Engineer: The target is a YkuD domain-containing protein from Flavobacteriales: MMKCFIFLFLFIISCSKFESQAGNGINDLPKSRISEIKNFIKGKNYSQDLAVFINFRVHSGKYRYFVYNLKNNKILQKAIVAHGEGSVVSHSSNLQFSNVDGSHQSSLGKYEIRESYNGKFGKAYRLDGLDETNSNARSRAIVLHSYDCVSDKESTSQACLSFGCPMLSKNAFNETAKYIDESKLPIVLYAFY

The starting minibinder is: MDDFDENETETEVLEELRLKLRDAYNDKNAELYYKIYKKLETFPEGKEYLKSGEKEKKEIDAL

Predicted complex (target, then binder):
């Protein structure tokens, strides 16, 4: 009776701690990140109507790319977005980031979505880094573009990898491009972890 | 005339070619793989990248 009691208590305590520490899932678009952008753009020549958010803490096969209406606080678009292959950490679900050229790592921070161009991917948008963590975005050719390997539908499998660019499906890119092209002022994209 | 669009940097062209090379390898499409491989060889940074992929090339050569 005492041996079973001690075993049951230790097991229950261990299970409670383990289950308690696991908690709920990650908040996909935290209100604090939206507030950061609202504060950042205030009184500046950026769109006050729309922003783009990427939550890299979310699994890459899930919707973690958001076009957000800052005026009515509604999500206009959810999509899968790929990260750079250099951001993958061996034997870990965590990601790593840098501003280093040639690292093939994604960079965190605020970006300004700039001019479009037509490349071998078709249409793409150049990105300017607005933080010290992504200041090399232009010189690293970090752009918002599409590639066929990116899915429209959520999966338990990781998305395909880029070499540092935020990469969308063709359909998701075309939808985002409508928002960008219709905007009178540059849209801020906030990639966070 | 270069192989890339007037509006593209060399870095952007190389990243596209690397993505397409990976896809050709994953699809085991030897014809497309070699076409892209030869295009990458025309760039110094492309040649350097191809050194890291010798195992993948040997797998394609065996097809």
């Amino acid at each position: 009776m005492m041996k079973c009691f001690i075993f049951l208590f230790l097991f229950i305590i261990s299970c409670s701690k383990f289950e308690s520490q696991a908690g709920n899932g990650i908040n996909d678009l935290p209100k604090s990140r939206i507030s950061e952008i609202k504060n950042f753009i205030k009184g500046k020549n950026y769109s006050q109507d729309l922003a783009v958010f990427i939550n890299f803490r979310v699994h890459s096969g899930k919707y973690r790319y958001f076009v957000y209406n800052l005026k009515n606080n509604k999500i206009l678009q959810k999509a899968i977005v790929a990260h750079g292959e250099g951001s993958v950490v061996s034997h870990s679900s965590n990601l790593q980031f840098s501003n280093v050229d040639g690292s093939h790592q994604s960079s965190l921070g605020k970006y300004e979505i700039r001019e479009s161009y037509n490349g071998k991917f078709g249409k793409a948008y150049r990105l300017d880094g607005l933080d010290e963590t992504n200041s090399n975005a232009r010189s690293r050719a970090i752009v918002l573009h599409s590639y066929d390997c990116v899915s429209d539908k959520e999966s338990t499998s990781q998305a395909c990898l880029s070499f540092g660019c935020p990469m969308l499906s063709k359909n998701a890119f075309n939808e985002t491009a409508k928002y960008i092209d219709e905007s009178k002022l540059p849209i801020v994209l906030y990639a966070f972890y | 005339m270069d192989d890339f669009d007037e509006n593209e940097t060399e870095t952007e062209v190389l990243e596209e070619l690397r993505l397409k090379l990976r896809d050709a390898y994953n699809d085991k499409n030897a014809e497309l793989y070699y076409k892209i491989y030869k295009k990458l060889e025309t760039f110094p940074e492309g040649k350097e990248y191809l050194k890291s992929g010798e195992k993948e090339k040997k797998e394609i050569d065996a097809l």

Analyst: All structures and binding effects here are computed predictions, with no experimental measurement behind them.

Engineer: What do Glu8→Gln, in the binder's opening loop, and Leu19→Ile, in its first helix, do together?

Analyst: Predicted binding is greatly reduced. In the start, Glu8 lies against target Tyr117 and Gly119 and hydrogen-bonds to the target's Lys120 backbone, while Leu19 nestles among target Phe121, Tyr147, Phe163 and Met167. The mutant cannot be placed reliably. Isoleucine branches nearer the backbone and may fit that hydrophobic pocket poorly, but either edit could be responsible. The start remains the incumbent.

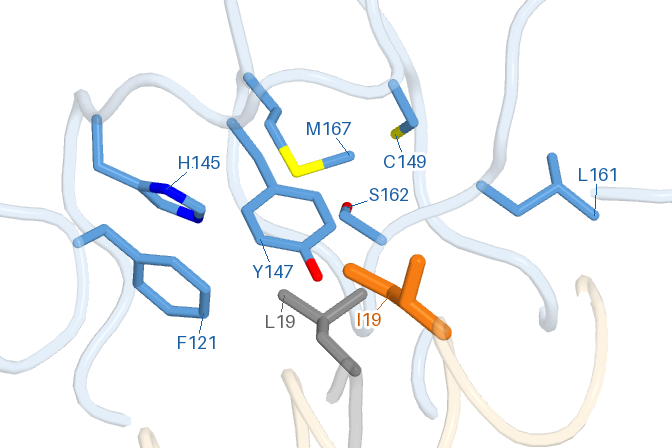
Leu19→Ile near target Phe121, Tyr147 and Met167, with the old side chain gray, the new one orange and target residues blue. The close-ups each come from a single predicted structure, whose polar contacts are dashed; a bond that most other predictions lack is treated as absent in the text.

Engineer: And Glu8→Asp alone?

Analyst: It improves predicted binding and becomes the incumbent. The shorter side chain makes no lasting target contact. Binder Glu12 gains a hydrogen bond to target Tyr117 and contact with Lys120 and Phe121, but leaves target Ala141, and binder Asn7 and Glu12 both lose their bonds to target Arg126. The benefit may come indirectly from this rearrangement.

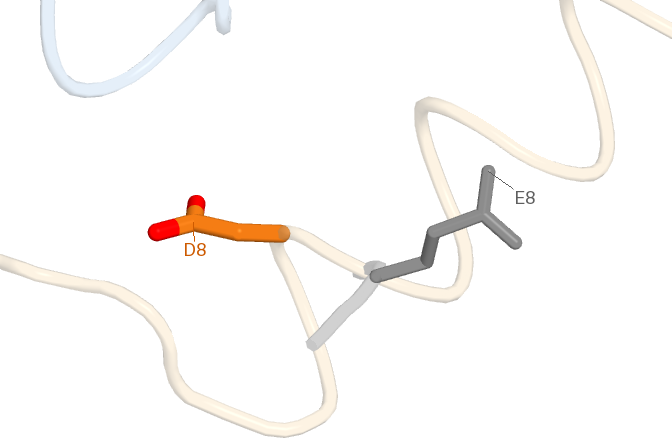
Glu8→Asp, with the old binder laid onto the new pose and no target residue close enough to draw.

Engineer: How does Glu12→Gln, early in the first helix, compare?

Analyst: Predicted binding is reduced, so Glu12 stays. Glutamine still hydrogen-bonds to target Tyr117 and picks up Ala141, but loses the target stretch from Gly119 to Phe121, including the bond to the Lys120 backbone. Since the two side chains are similar in size, the carboxylate probably matters.

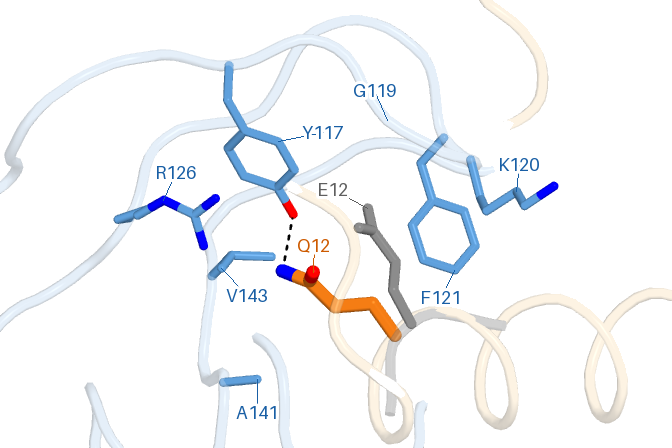
Glu12→Gln among target Tyr117, Lys120, Phe121 and Ala141.

Engineer: What about Asp3→Glu, near the binder's N-terminus?

Analyst: Predicted binding is essentially unchanged, and the incumbent stands. Neither acid holds a persistent target contact in this comparison, so the extra length seems to offer nothing.

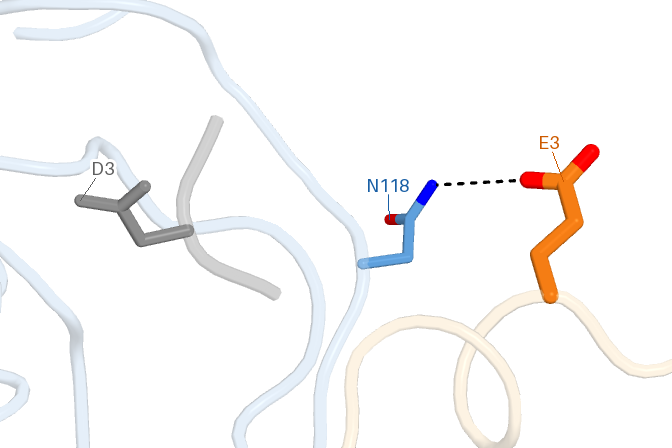
Asp3→Glu near target Asn118, with the old binder laid onto the new pose.

Engineer: What happens with Phe4→Arg in the loop plus Glu15→Lys in the first helix?

Analyst: The pair sharply reduces predicted binding and is dropped. Phe4 has no stable target partner, whereas Glu15 rests against target Phe121 and Phe163. No dependable bound arrangement emerges for the mutant. Both edits add positive charge, which may be unwelcome at a site containing target Lys120, Arg126 and Arg140, but their effects cannot be separated.

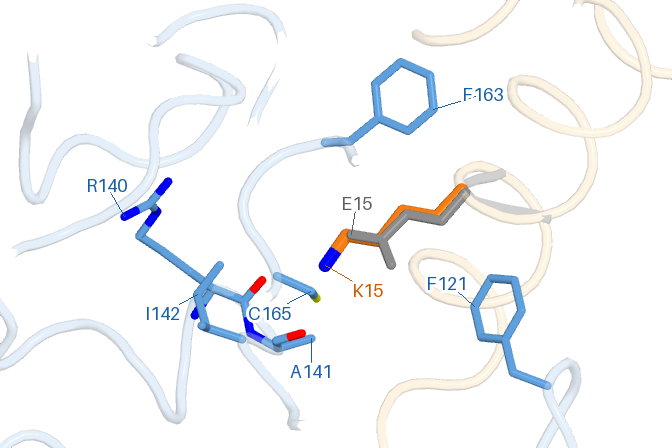
Glu15→Lys near target Phe121, Arg140 and Phe163, with the mutant laid onto the earlier pose.

Engineer: And Asp8→Ser with Glu16→Tyr, in the first helix?

Analyst: Predicted binding is improved, and the incumbent takes both edits. Ser8 hydrogen-bonds to the target's Lys120 backbone, which aspartate does not. Tyr16 touches target Lys120 and Phe121 as glutamate does, though a ring may better suit the lysine's hydrocarbon stem and the neighboring aromatic. The backbones of binder Asp3 and Asn7 bond to target Lys120 and Arg126, respectively. Binder Lys20 gains target Tyr147, while binder Leu19 loses target Met167. Neither edit can claim the credit alone.

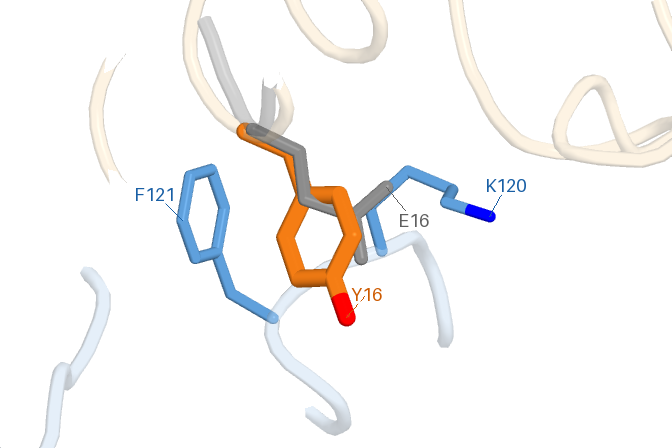
Glu16→Tyr beside target Lys120 and Phe121.

Engineer: How do Glu12→Ala and Arg18→Ala, both in the first helix, fare?

Analyst: They reduce predicted binding and are not kept. Ala12 only grazes target Lys120 and Phe121, without glutamate's hydrogen bonds to target Tyr117 and the Lys120 backbone. Ala18 still meets target Phe163. The binder shifts, its Leu14 and Glu15 making new contacts with that phenylalanine as its Leu19 leaves it. Losing the Glu12 anchor is a plausible cause, though Ala18 may contribute.

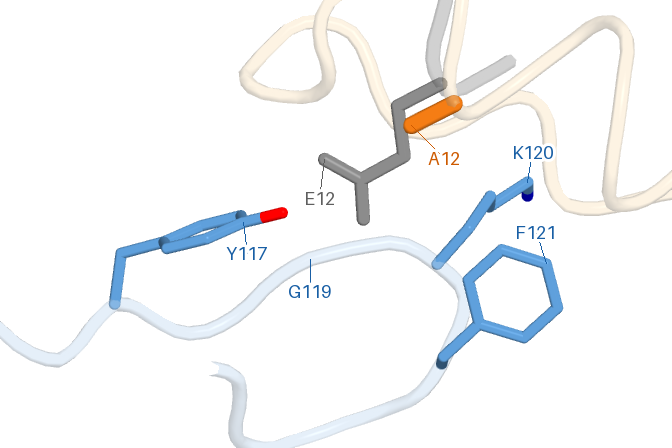
Glu12→Ala near target Tyr117, Gly119, Lys120 and Phe121.

Engineer: What does Glu15→Thr do?

Analyst: Predicted binding is reduced, leaving the incumbent in place. Threonine keeps target Phe163 and adds Phe121. Binder Glu12 trades its Lys120 backbone bond and Phe121 contact on the target for an Arg126 salt bridge and contact with Ala141. These contacts do not clearly explain the loss, although threonine's branched side chain is often unfavorable in helices.

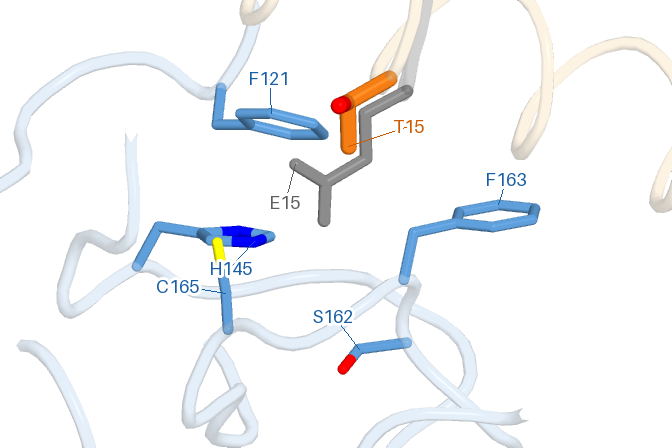
Glu15→Thr near target Phe121, Ser162 and Phe163.

Engineer: And Tyr16→Val?

Analyst: This reduces predicted binding, so tyrosine stays. Valine still touches target Lys120 and Phe121, but binder Asp3 and Asn7 lose their backbone hydrogen bonds, and binder Lys20 parts from target Tyr147. The broad ring may seat the binder better than a small, branched side chain does.

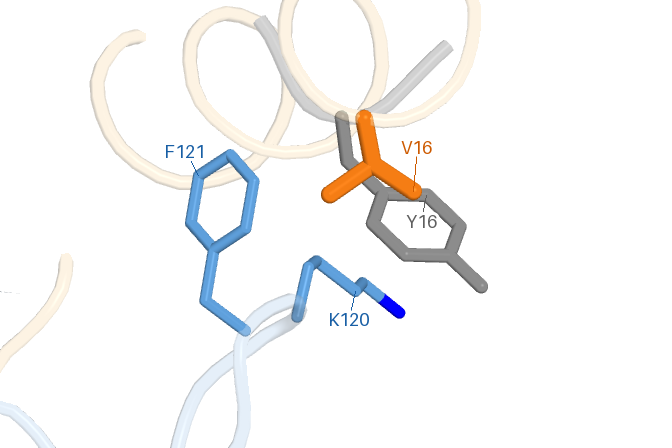
Tyr16→Val beside target Lys120 and Phe121.

Engineer: What about Tyr16→Asp together with Arg18→Phe?

Analyst: Predicted binding is reduced, and neither edit carries forward. Asp16 remains against target Lys120 and Phe121, and Phe18 adds target His104 to the existing Phe163 contact, but binder Lys20 loses target Tyr147. As with valine, removing the tyrosine ring may be the cost, though Phe18 could share the blame.

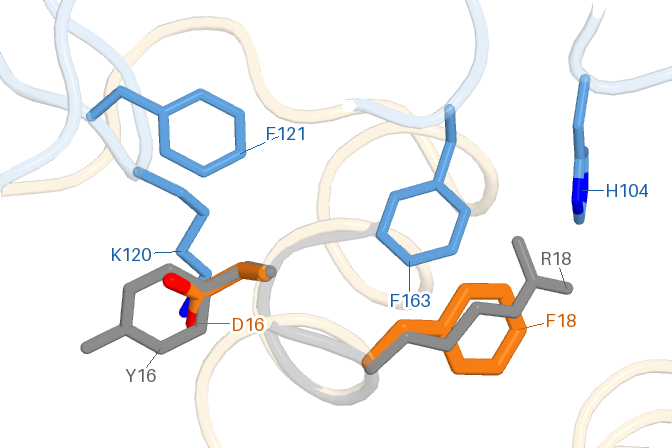
Tyr16→Asp and Arg18→Phe near target His104, Lys120, Phe121 and Phe163, with the old binder laid onto the new pose.

Engineer: How does Glu15→Asn fare?

Analyst: Predicted binding is improved, making this mutant the incumbent. Asparagine keeps the contact with target Phe163. Binder Glu12 gains a salt bridge with target Arg126 and contact with Ala141, giving up target Phe121 and the Lys120 backbone bond. Threonine causes the same switch and also removes the charge, so neither change alone explains the gain. Asparagine's compact shape, unbranched at the beta carbon, may simply fit better.

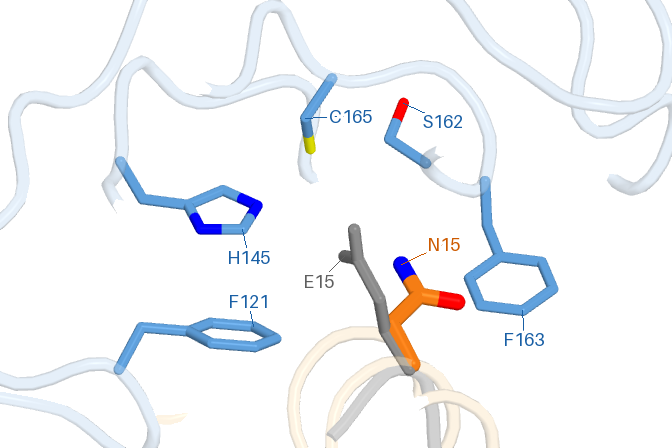
Glu15→Asn near target Phe121, Ser162 and Phe163.

Engineer: What follows from Tyr16→Gly with Leu19→Tyr?

Analyst: A large reduction in predicted binding, so the incumbent holds. Tyr16 normally covers target Lys120 and Phe121, and Leu19 sits among target Phe121, Tyr147 and Phe163. The mutant has no trustworthy placement. Glycine removes the ring and may loosen the helix, while tyrosine may crowd the pocket, and either could be enough.

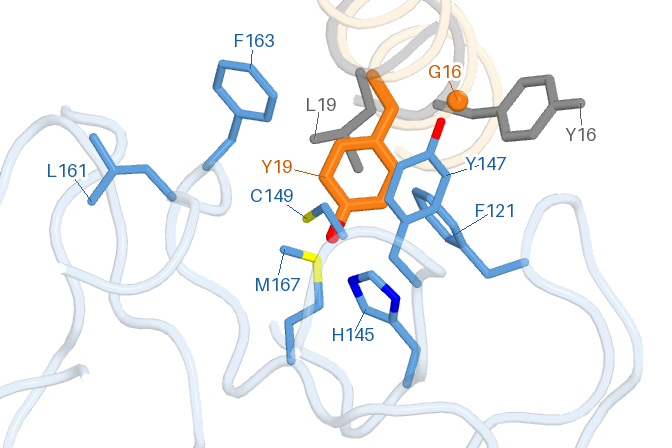
Leu19→Tyr and Tyr16→Gly with target Phe121, Tyr147 and Phe163, the mutant laid onto the earlier pose.

Engineer: And Tyr16→Glu with Asp23→Gly, farther along the same helix?

Analyst: Predicted binding is greatly reduced, and both are discarded. The edits remove the ring lying on target Lys120 and Phe121 and the carboxylate that hydrogen-bonds to target Tyr147. Weakening both places may be too much, but the modelled complex is too uncertain to show what remains.

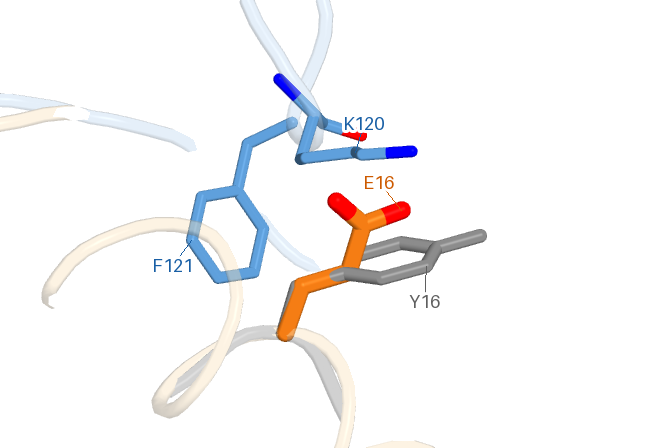
Tyr16→Glu beside target Lys120 and Phe121, with the mutant laid onto the earlier pose.

Engineer: What does Asp23→Leu do by itself?

Analyst: It reduces predicted binding, so aspartate is retained. Leucine touches target Tyr147 but cannot supply the hydrogen bond. Binder Leu19 also loses target Phe121, and binder Lys20 loses target Tyr147, suggesting that the polar bond helps position this end of the helix.

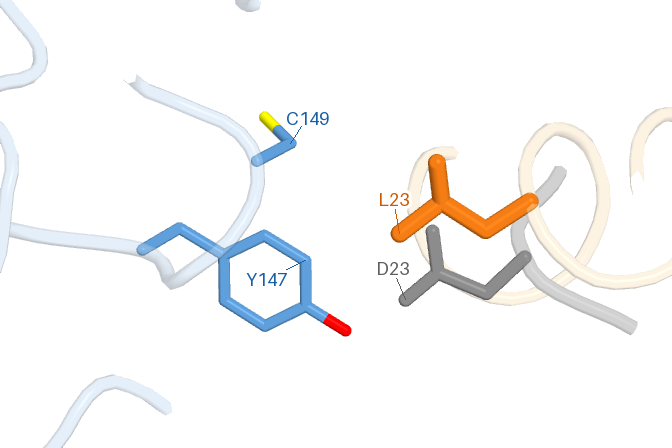
Asp23→Leu near target Tyr147 and Cys149.

Engineer: How about Glu12→Pro?

Analyst: Predicted binding is severely reduced, and the incumbent stays. Proline can provide neither the hydrogen bond to target Tyr117 nor the salt bridge with target Arg126, and it may distort the helix. The mutant settles into no convincing position on the target.

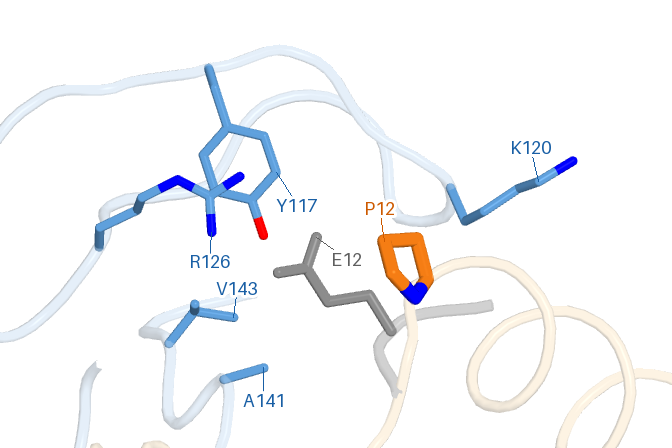
Glu12→Pro near target Tyr117, Arg126 and Ala141, with the mutant laid onto the earlier pose.

Engineer: And Leu19→Phe?

Analyst: This edit greatly reduces predicted binding and is not kept. Phenylalanine retains leucine's partners and also reaches target Ser162 and Met167. Elsewhere, binder Ser8 loses its bond to the target's Lys120 backbone, binder Lys20 leaves target Tyr147, and Tyr49, in the binder's third helix, leaves target Phe163. The larger ring probably gains local contact at the expense of the overall fit.

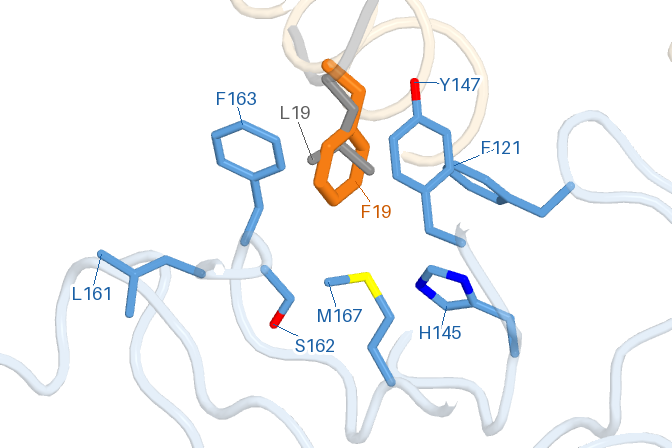
Leu19→Phe among target Phe121, Tyr147, Ser162, Phe163 and Met167.

Engineer: Which design is best overall?

Analyst: The one carrying Glu8→Ser, Glu15→Asn and Glu16→Tyr, whose predicted binding is greatly improved over the start and whose interface is modelled with confidence.

Its sequence is: MDDFDENSTETEVLNYLRLKLRDAYNDKNAELYYKIYKKLETFPEGKEYLKSGEKEKKEIDAL

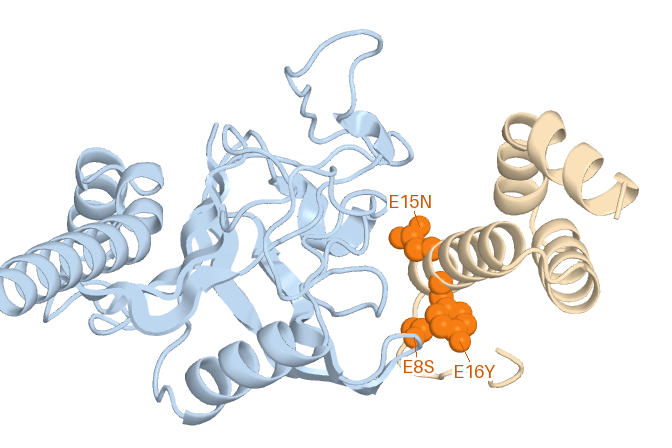
The whole final complex, with the target pale blue, the binder pale orange and side chains that differ from the start as orange spheres.

Engineer: What does this target want from a binder?

Analyst: The predictions favor a helix that matches its aromatic surface and is held by polar bonds on either side. At the center, binder Leu19 fits among target Phe121, Tyr147 and Phe163. Beside it, they favor a tyrosine ring at binder position 16, over target Lys120 and Phe121, and a compact asparagine at 15, against target Phe163.

On one side, binder Glu12 offers a carboxylate to target Tyr117 and Arg126, and a small polar Ser8 reaches the target's Lys120 backbone. On the other, binder Asp23 hydrogen-bonds to target Tyr147. Binder Arg18 and Arg22 bond to target His104 and Glu85, respectively, though no mutant isolates their value.

The predictions disfavor aromatic bulk at binder position 19, threonine at 15, replacing the ring at 16 with something smaller, and losing either acid at 12 or 23. Proline at 12 is especially costly. Helical glycines and added positive charge also look risky, although that evidence comes only from paired edits.